The target was dUTP diphosphatase from Corynebacterium, an enzyme that hydrolyses dUTP to dUMP and pyrophosphate. Its binding site consisted mainly of strands and loops, with exposed isoleucines bordered by polar and charged side chains. The binder was a nanobody of 117 residues.

Target sequence: MQANLPTNYAHARRQGDAGLDLRAAGDTPHHIPAGAIRIIPTEITGEMLNLDPQHVALVCPRSGLAARGITVANSPGIIDAGYTGIIQVIIKNQGYSSFRVTPGDRIAQLLIMPHLGAQYFGDGTGERGTQSLGSSGLE

Starting nanobody: QVQLQESGGGLVQAGGSLRLSCAASGSISSFIALGWYRQAPGKQRELVAVIYDDDADYADSVKGRFTISRDNAKNTVYLQMDSLRPEDTAVYYCNAAQLDRSYNGYWGQGTQVTVSS

The predicted pose of the binder on its target:
């Protein structure tokens, strides 16, 4: 089963690459001040990935950007099956100068991995998005 | 989880104004970003505006016309839309992001904005 990716995304990957580059969406540059966190929408949605429940997508830094102090703040970012929205990258600029994201820039990479969550922990019984205010804190 | 509910959409003439509200079922002070996206028929959902603790960013197409703000006491984020154009016609979605296990944030169901020429 393949994802329904935008045109030419598969052709941009080199043979043997595990990851898919995530590109910044829209038509407006983002400026990320030194030390700041910014949320950058990508051109990929959970609907396009169409993950089955036995697979998870991980949002990971690109090595070249990480070497410059530009990382994914919550790496690896967990994209569970059933999420259909825009995949957003939470960028942290740990460098000393501002960083500019131009539309189309490769700002992170996506890995797809099998997981054994249901096998080891059981199927979840909670509904996505049904938890109260306490679930957004440290409770 | 947090639930988001948009309101304030409607039909307006070009050049007019609307104010969108997004009420959260929980404290918005815990989110790293709150924002508005929009989706016109046949197009992908796109970022309109995003507000952080001390700054806001806007799509170029709306700069100078739209203002995002928030009221932490009311757990509400706003989008003031002035000088509306027909190309602003879309469903507007509220988005909230935090650094938790469910990385991709929360989305509202959307409110329709229609700008007649």
């Amino acid at each position: 089963m393949q994802a329904n990716l935008p045109t030419n995304y598969a052709h941009a990957r080199r043979q043997g690459d595990a990851g898919l580059d995530l590109r910044a969406a829209g038509d407006t540059p983002h400026h990320i001040p030194a030390g700041a966190i910014r949320i950058i929408p990508t051109e990929i949605t959970g609907e396009m990935l169409n993950l089955d429940p036995q697979h998870v997508a991980l949002v990971c830094p690109r090595s070249g950007l990480a070497a410059r102090g530009i990382t994914v703040a919550n790496s690896p970012g967990i994209i569970d099956a059933g999420y259909t929205g825009i995949i957003q990258v939470i960028i942290k600029n740990q460098g000393y100068s501002s960083f500019r994201v131009t539309p189309g820039d490769r700002i992170a990479q996506l890995l797809i991995m099998p997981h054994l969550g249901a096998q080891y922990f059981g199927d979840g019984t909670g509904e996505r998005g049904t938890q109260s205010l306490g679930s957004s804190g440290l409770e | 989880q947090v639930q988001l509910q948009e309101s304030g959409g409607g039909l307006v003439q070009a050049g007019g104004s609307l104010r969108l509200s997004c009420a959260a079922s929980g404290s918005i002070s815990s989110f790293i970003a709150l924002g508005w996206y929009r989706q016109a028929p046949g197009k992908q959902r796109e970022l309109v505006a995003v507000i952080y603790d001390d700054d806001a960013d806007y799509a170029d197409s709306v700069k100078g016309r739209f203002t995002i703000s928030r009221d932490n006491a009311k757990n509400t984020v706003y989008l003031q839309m002035d000088s509306l154009r027909p190309e602003d016609t879309a469903v507007y979605y509220c988005n909230a992001a935090q650094l938790d296990r469910s990385y991709n944030g929360y989305w509202g169901q959307g409110t329709q904005v229609t700008v007649s020429s």

Residues are numbered sequentially along each chain, not by an antibody scheme, and belong to the nanobody unless assigned to the target. Nothing was tested at the bench: all structures and changes in binding were computed. Each mutant was made from, and compared with, the best design up to that point, called the parent.

## Mutant 1: CDR2 and CDR3

This mutant carried asparagine in place of Asp55 and phenylalanine in place of Tyr58 in CDR2, with serine for Leu99 and tryptophan for Asn104 in CDR3. Predicted binding was much weaker.

In the parent, Asp55 formed a salt bridge with the target's Arg38, Leu99 lay against its Asn74 and Ile90, and Asn104 against its Tyr83. Removing a charge and a hydrophobic side chain could both have hurt, but the mutant had no reliable modelled pose to show which mattered.

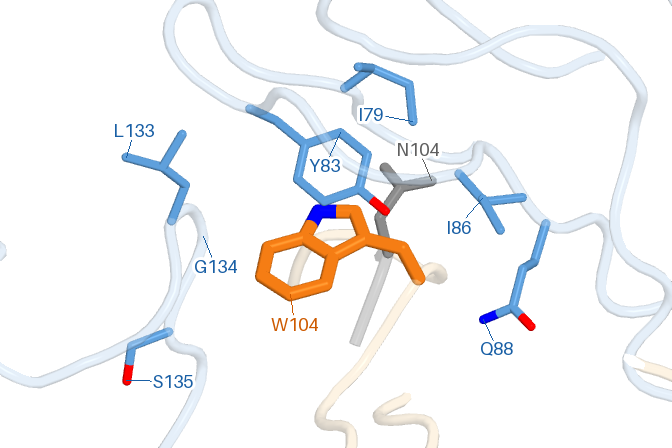
Tryptophan in place of Asn104 near the target's Tyr83, Ile86 and Gln88, with the old side chain gray, the new one orange and target residues blue. Each close-up shows one of several predicted models, with close polar atoms joined by dashes; only those that persist from model to model count as bonds in the text.

## Mutant 2: All three loops

Methionine replaced Gly26 in CDR1, histidine replaced Ala59 in CDR2, and threonine and valine replaced Asn95 and Arg101 in CDR3. Computed binding went down.

His59 gained a hydrogen bond to the target's Asp27, while Met26 made no lasting contact. Thr95 lost the hydrogen bond to the target's Gln88, and Val101 traded a salt bridge with its Asp80 for a backbone bond with its Ile78. Glu46 also approached the target's like-charged Asp27. Together, the costs apparently outweighed the gains.

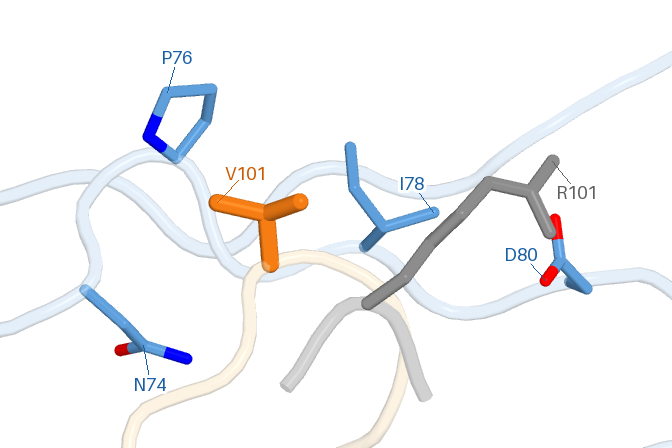
Valine in place of Arg101, with the target's Pro76, Ile78 and Asp80.

## Mutant 3: Isoleucine at 55

Isoleucine in place of Asp55 was predicted to be severely damaging.

The salt bridge with the target's Arg38 dwindled to a glancing contact, since a hydrocarbon side chain cannot pair with a positive charge. Asp60 also stopped packing against the target's Thr28, and Glu46 neared its Asp27.

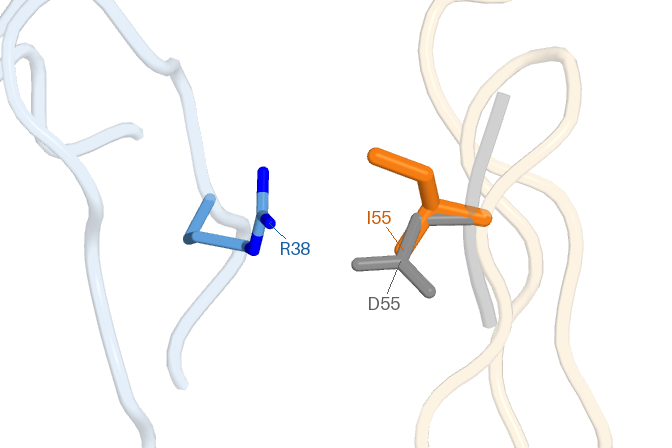
Isoleucine in place of Asp55, with the target's Arg38.

## Mutant 4: Along CDR3

CDR3 received glutamate in place of Asn95, phenylalanine for Leu99, aspartate for Tyr103 and alanine for Gly105. The combination was predicted to weaken binding greatly.

No credible pose emerged. The parent's Tyr103 had lain among the target's Val59, Asn74, Gly77, Ile79, Gln88 and Ile90. Bringing acids to a partly nonpolar surface may have been costly, though no mutation could be singled out.

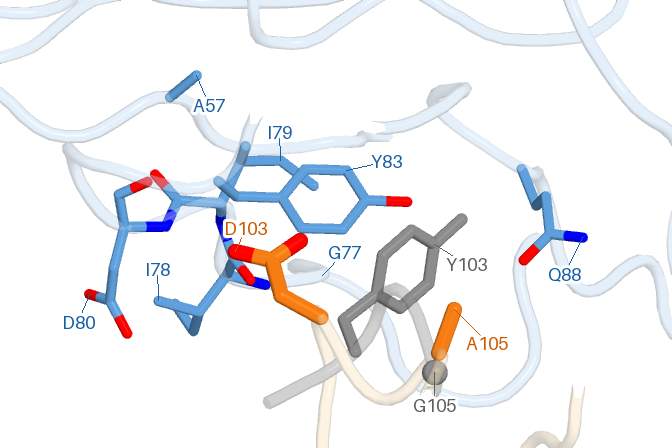
Aspartate for Tyr103 and alanine for Gly105, laid onto the parent's pose near the target's Ile79, Asp80, Tyr83 and Gln88.

## Mutant 5: Positions 26, 57, 58 and 103

With serine in place of Gly26, glutamate for Asp57, valine for Tyr58 and aspartate for Tyr103, predicted binding was weaker.

Glu57 preserved a salt bridge with the target's Arg38 and added a hydrogen bond to its His30, and Asp54 also paired with that arginine. Positions 26 and 58 contributed little before or after. Asp103, however, only skimmed the surface that tyrosine had covered, making it a plausible but unproven cause.

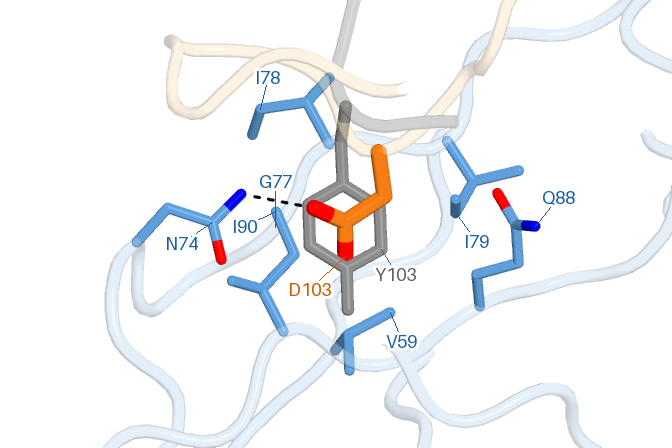
Aspartate in place of Tyr103, with the target's Asn74, Ile79, Gln88 and Ile90.

## Mutant 6: Valine at 55

Valine in place of Asp55 lowered computed binding.

As with isoleucine, the salt bridge to the target's Arg38 vanished and Asp60 lost its packing on the target's Thr28, although the predicted penalty was smaller. Both single mutations suggested that this position served the interface through its charge.

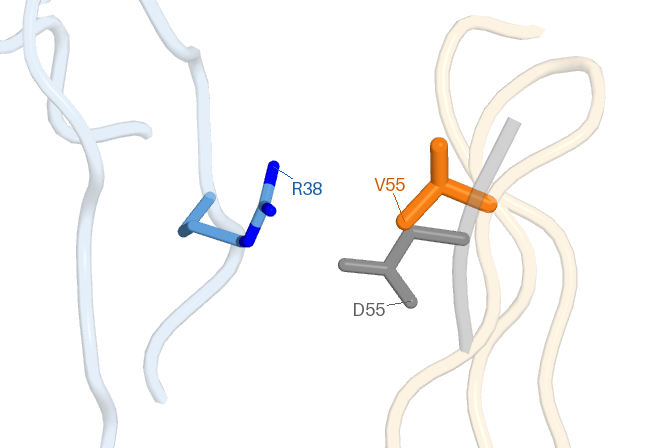
Valine in place of Asp55, with the target's Arg38.

## Mutant 7: Positions 50 and 100

Threonine was placed at Val50 in CDR2 and arginine at Asp100 in CDR3. The pair was predicted to be advantageous, and this mutant became the parent.

Neither original residue had a persistent contact. Thr50 still had none, Arg100 merely brushed the target's Asn74 and Ser136, and Tyr103 lost its packing on the target's Gln88. The contacts did not explain the gain.

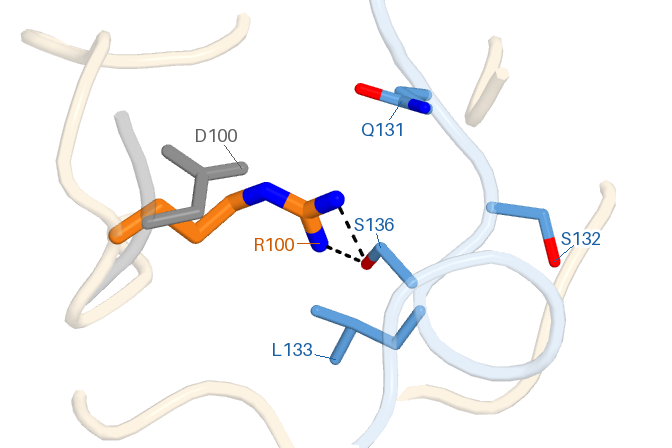
Arginine in place of Asp100, with the target's Gln131, Ser132, Leu133 and Ser136.

## Mutant 8: Valine at 97

Valine in place of Ala97 in CDR3 was predicted to strengthen binding, and the mutation was carried forward.

Alanine had packed against the target's Ile39 alone, whereas valine reached its Ile90 as well. The two extra methyl groups probably filled space between these hydrophobic side chains. Tyr103 also regained packing on the target's Gln88 and a hydrogen bond to that residue's backbone.

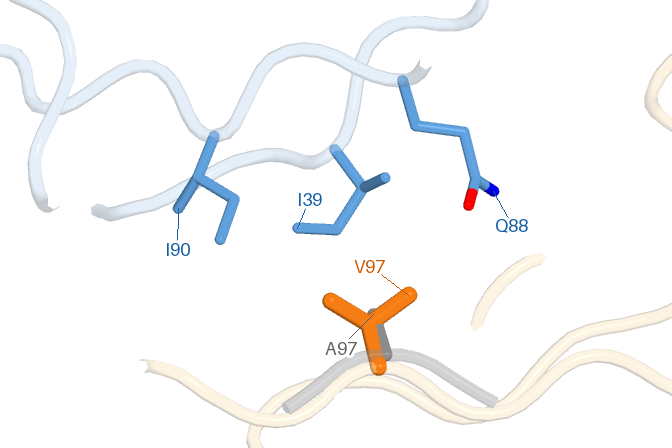
Valine in place of Ala97, with the target's Ile39, Gln88 and Ile90.

## Mutant 9: Positions 32, 52, 99 and 100

The mutations were lysine in place of Ile32 in CDR1, tryptophan for Tyr52 in CDR2, and aspartate for Leu99 and asparagine for Arg100 in CDR3. Computed binding fell steeply.

The mutant could not be placed on the target with confidence. In the parent, Ile32 covered the target's Ile39 and Ile90, and Leu99 its Ala73, Asn74 and Ile90. Burying charges there would be expected to cost energy, though the other two mutations may have contributed.

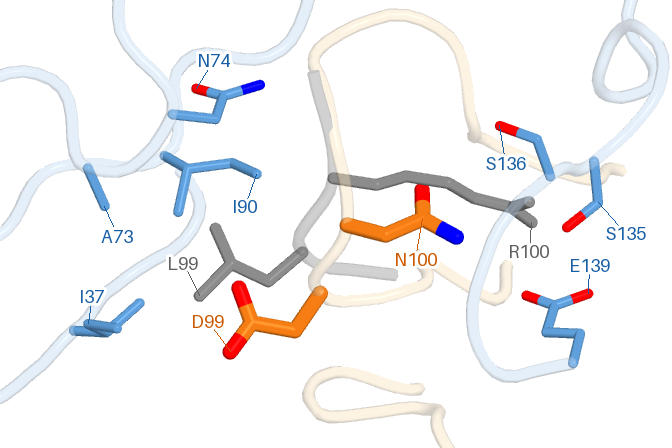
Aspartate for Leu99 and asparagine for Arg100, laid onto the parent's pose near the target's Ala73, Asn74 and Ile90.

## Mutant 10: Positions 52, 55, 58 and 100

Aspartate in place of Tyr52, glutamate for Asp55, leucine for Tyr58 and glycine for Arg100 gave far weaker predicted binding.

Again the pose was unresolved. Tyr52 had packed against the target's Arg38 and hydrogen-bonded to the backbone of its Ile39, while the backbone of Arg100 bonded to its Asn74. Loss of the ring was one possible cause, and glutamate at 55 could not be judged separately.

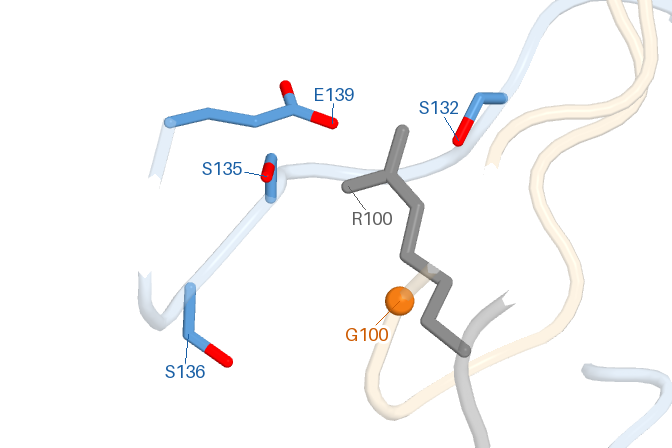
Glycine in place of Arg100, laid onto the parent's pose near the target's Ser132, Ser135 and Ser136.

## Mutant 11: Positions 33 and 103 to 105

Glycine replaced Ala33 in CDR1, while asparagine, serine and alanine replaced Tyr103, Asn104 and Gly105 in CDR3. Computed binding went up, and all four mutations passed into the new parent.

The pose shifted. Asn103 gave up the tyrosine's packing and hydrogen bonds, Gly33 loosened contact with the target's Ile39, and Ser104 touched the surface only lightly. In exchange, Ala105 packed on the target's Tyr83, Tyr52 on its Ile39 and Ser102 on its Ile78. Smaller side chains may have allowed a better overall fit; evidently tyrosine at 103 was dispensable in this setting.

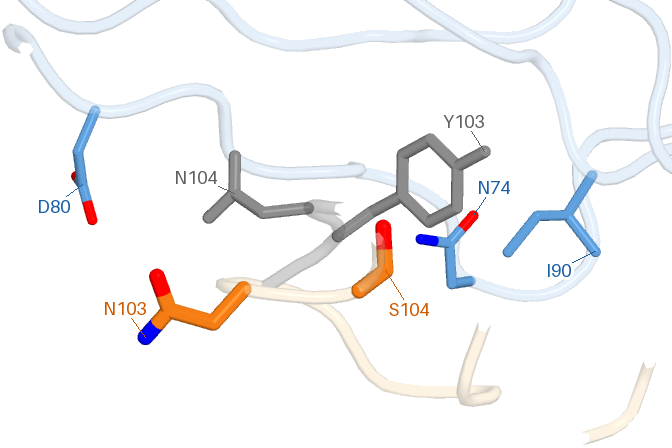
Asparagine for Tyr103 and serine for Asn104, with the old binder laid onto the new pose near the target's Asn74, Asp80 and Ile90.

## Mutant 12: Threonine at 27

Threonine in place of Ser27 in CDR1 was predicted to be highly damaging.

Neither residue held a stable contact, so direct interactions offered no explanation. The pose moved, however, bringing Glu46 close to the target's Asp27 and giving Asn103 a backbone bond with its Ile78. The branched side chain may have altered the loop's shape.

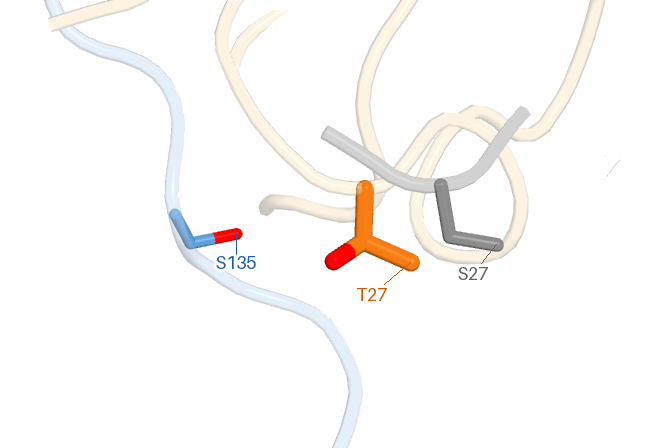
Threonine in place of Ser27, with the target's Ser135.

## Mutant 13: Threonine at 101

Threonine in place of Arg101 was predicted to be tolerated, with little change, and the parent was retained.

Packing against the target's Ile78 was lost, but the hydrogen bond between the two backbones survived. In this parent, the position seemed to work mainly through its backbone.

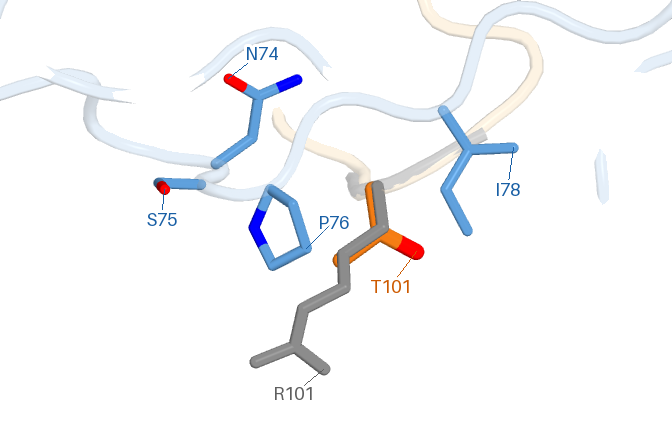
Threonine in place of Arg101, with the target's Pro76 and Ile78.

## Mutant 14: Arginine at 102

With arginine in place of Ser102 in CDR3, computed binding stayed about level, and the mutation was not kept.

Arginine maintained packing on the target's Ile78 and added a salt bridge with its Asp80, while Arg101 gained contact with its Pro76. The new ion pair perhaps only repaid the cost of shedding water and restraining a flexible side chain.

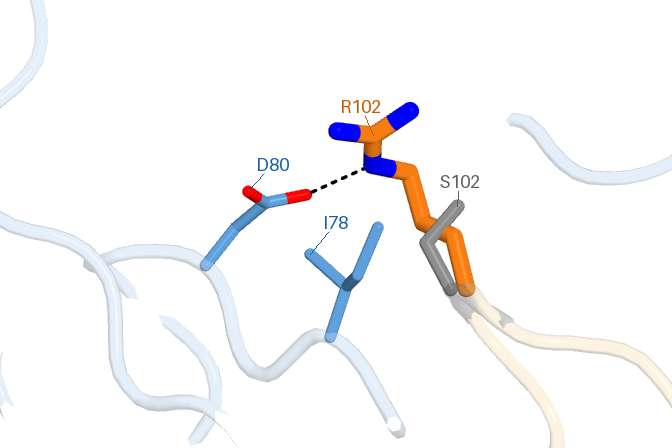
Arginine in place of Ser102, with the target's Ile78 and Asp80.

## Mutant 15: Leucine at 52

Leucine in place of Tyr52 was predicted to weaken binding sharply.

Leucine packed against the target's Ile37 and Ile39, but left its Arg38 and could not hydrogen-bond to the Ile39 backbone. As the pose shifted, Ile32 lost both of its isoleucine partners, and Lys43 and Glu46 approached the target's Asp27. The tyrosine's ring and hydroxyl together probably helped position the nanobody.

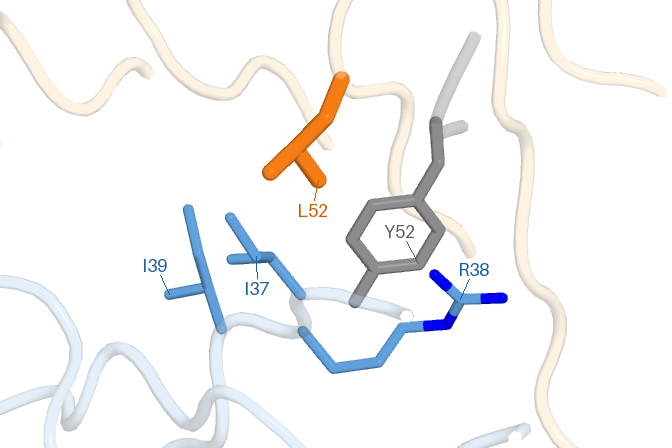
Leucine in place of Tyr52, with the target's Ile37, Arg38 and Ile39.

## Mutant 16: Asparagine at 98

Predicted binding was much weaker with asparagine in place of Gln98 in CDR3.

Glutamine had only grazed the target's Ile90, and asparagine grazed its Ser136 and Gly137 instead. The damage appeared indirect: in an altered pose, Tyr52 lost its hydrogen bond and its packing on the target's Arg38, and Ile32 left the target's Ile39.

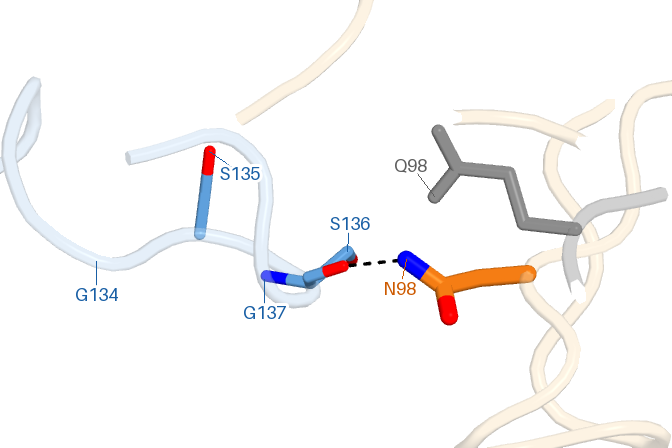
Asparagine in place of Gln98, with the target's Ser135, Ser136 and Gly137.

## Mutant 17: Positions 32 and 104

Phenylalanine in place of Ile32 and methionine in place of Ser104 caused a large drop in computed binding.

No dependable pose was found. Both mutations added bulk, one against the target's Ile39 and Ile90, the other near its Asn74 and Ile90. Crowding was plausible at either position.

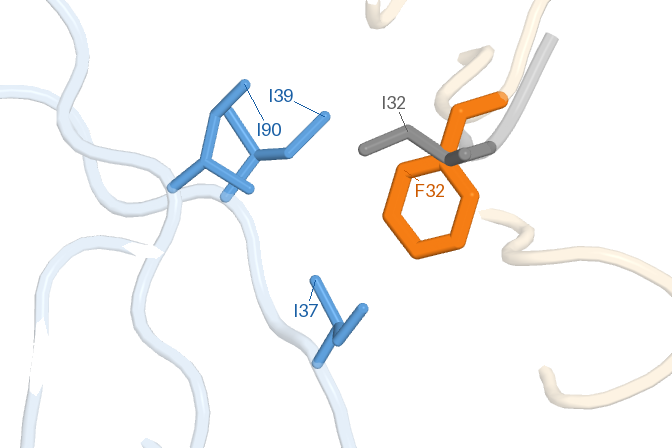
Phenylalanine in place of Ile32, with the target's Ile37, Ile39 and Ile90.

## Mutant 18: Positions 98 and 104

Arginine in place of Gln98 and asparagine in place of Ser104 left predicted binding essentially unchanged, and the parent stood.

Arg98 kept a light contact with the target's Ile90, and Asn104 packed on its Tyr83. In a shifted pose, Asn103 gained hydrogen bonds to the target's Asn74 and Ile78, while Arg101 and Ser102 lost packing on that isoleucine. Gains and losses seemed to cancel.

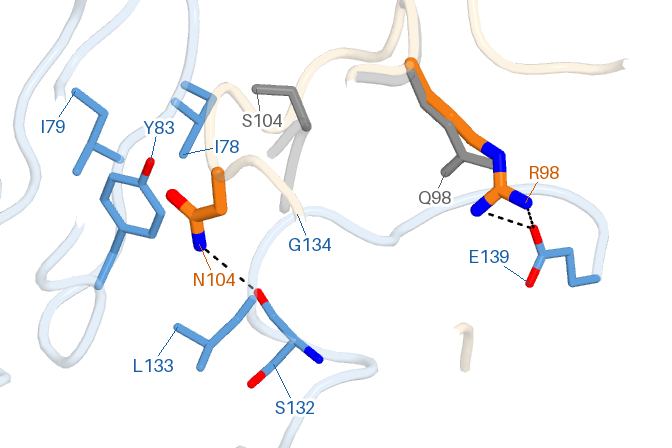
Arginine for Gln98 and asparagine for Ser104, with the old binder laid onto the new pose near the target's Ile78, Tyr83 and Leu133.

## What the predictions favored

The best design was mutant 11, which differed from the start by Gly33, Thr50, Val97, Arg100, Asn103, Ser104 and Ala105. Its predicted binding was far stronger than the starting nanobody's, and its interface was modelled with confidence.

Final nanobody: QVQLQESGGGLVQAGGSLRLSCAASGSISSFIGLGWYRQAPGKQRELVATIYDDDADYADSVKGRFTISRDNAKNTVYLQMDSLRPEDTAVYYCNAVQLRRSNSAYWGQGTQVTVSS

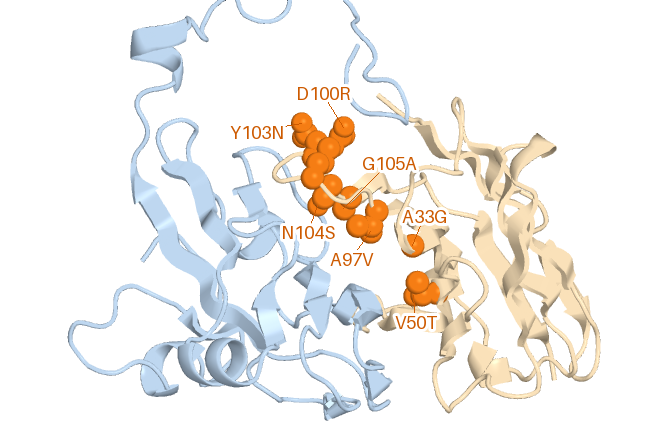
The final complex, with the target pale blue, the nanobody pale orange and side chains that differ from the start as orange spheres.

The predictions favored aliphatic side chains over the target's Ile39 and Ile90, supplied by Ile32, Val97 and Leu99. Only valine at 97 showed its benefit as a single mutation. Around the target's Arg38, they favored tyrosine at 52 and aspartate at 55, with a second salt bridge from Asp57.

Asn95 hydrogen-bonded to the target's Gln88, and framework residues Tyr37, Arg45, Leu47 and Trp107 covered its Pro41, Tyr83 and Ile86, although these four were never varied. Positions 101 and 102 each accepted a different side chain, and small residues at 33 and 103 to 105 were favored as a group.

The predictions argued against hydrophobic replacements for Asp55, leucine at 52 and, less certainly, charges over the isoleucine patch or poses that brought Glu46 near the target's Asp27. They also disfavored threonine at 27 and asparagine at 98, modest changes that shifted the whole pose despite making almost no contact themselves.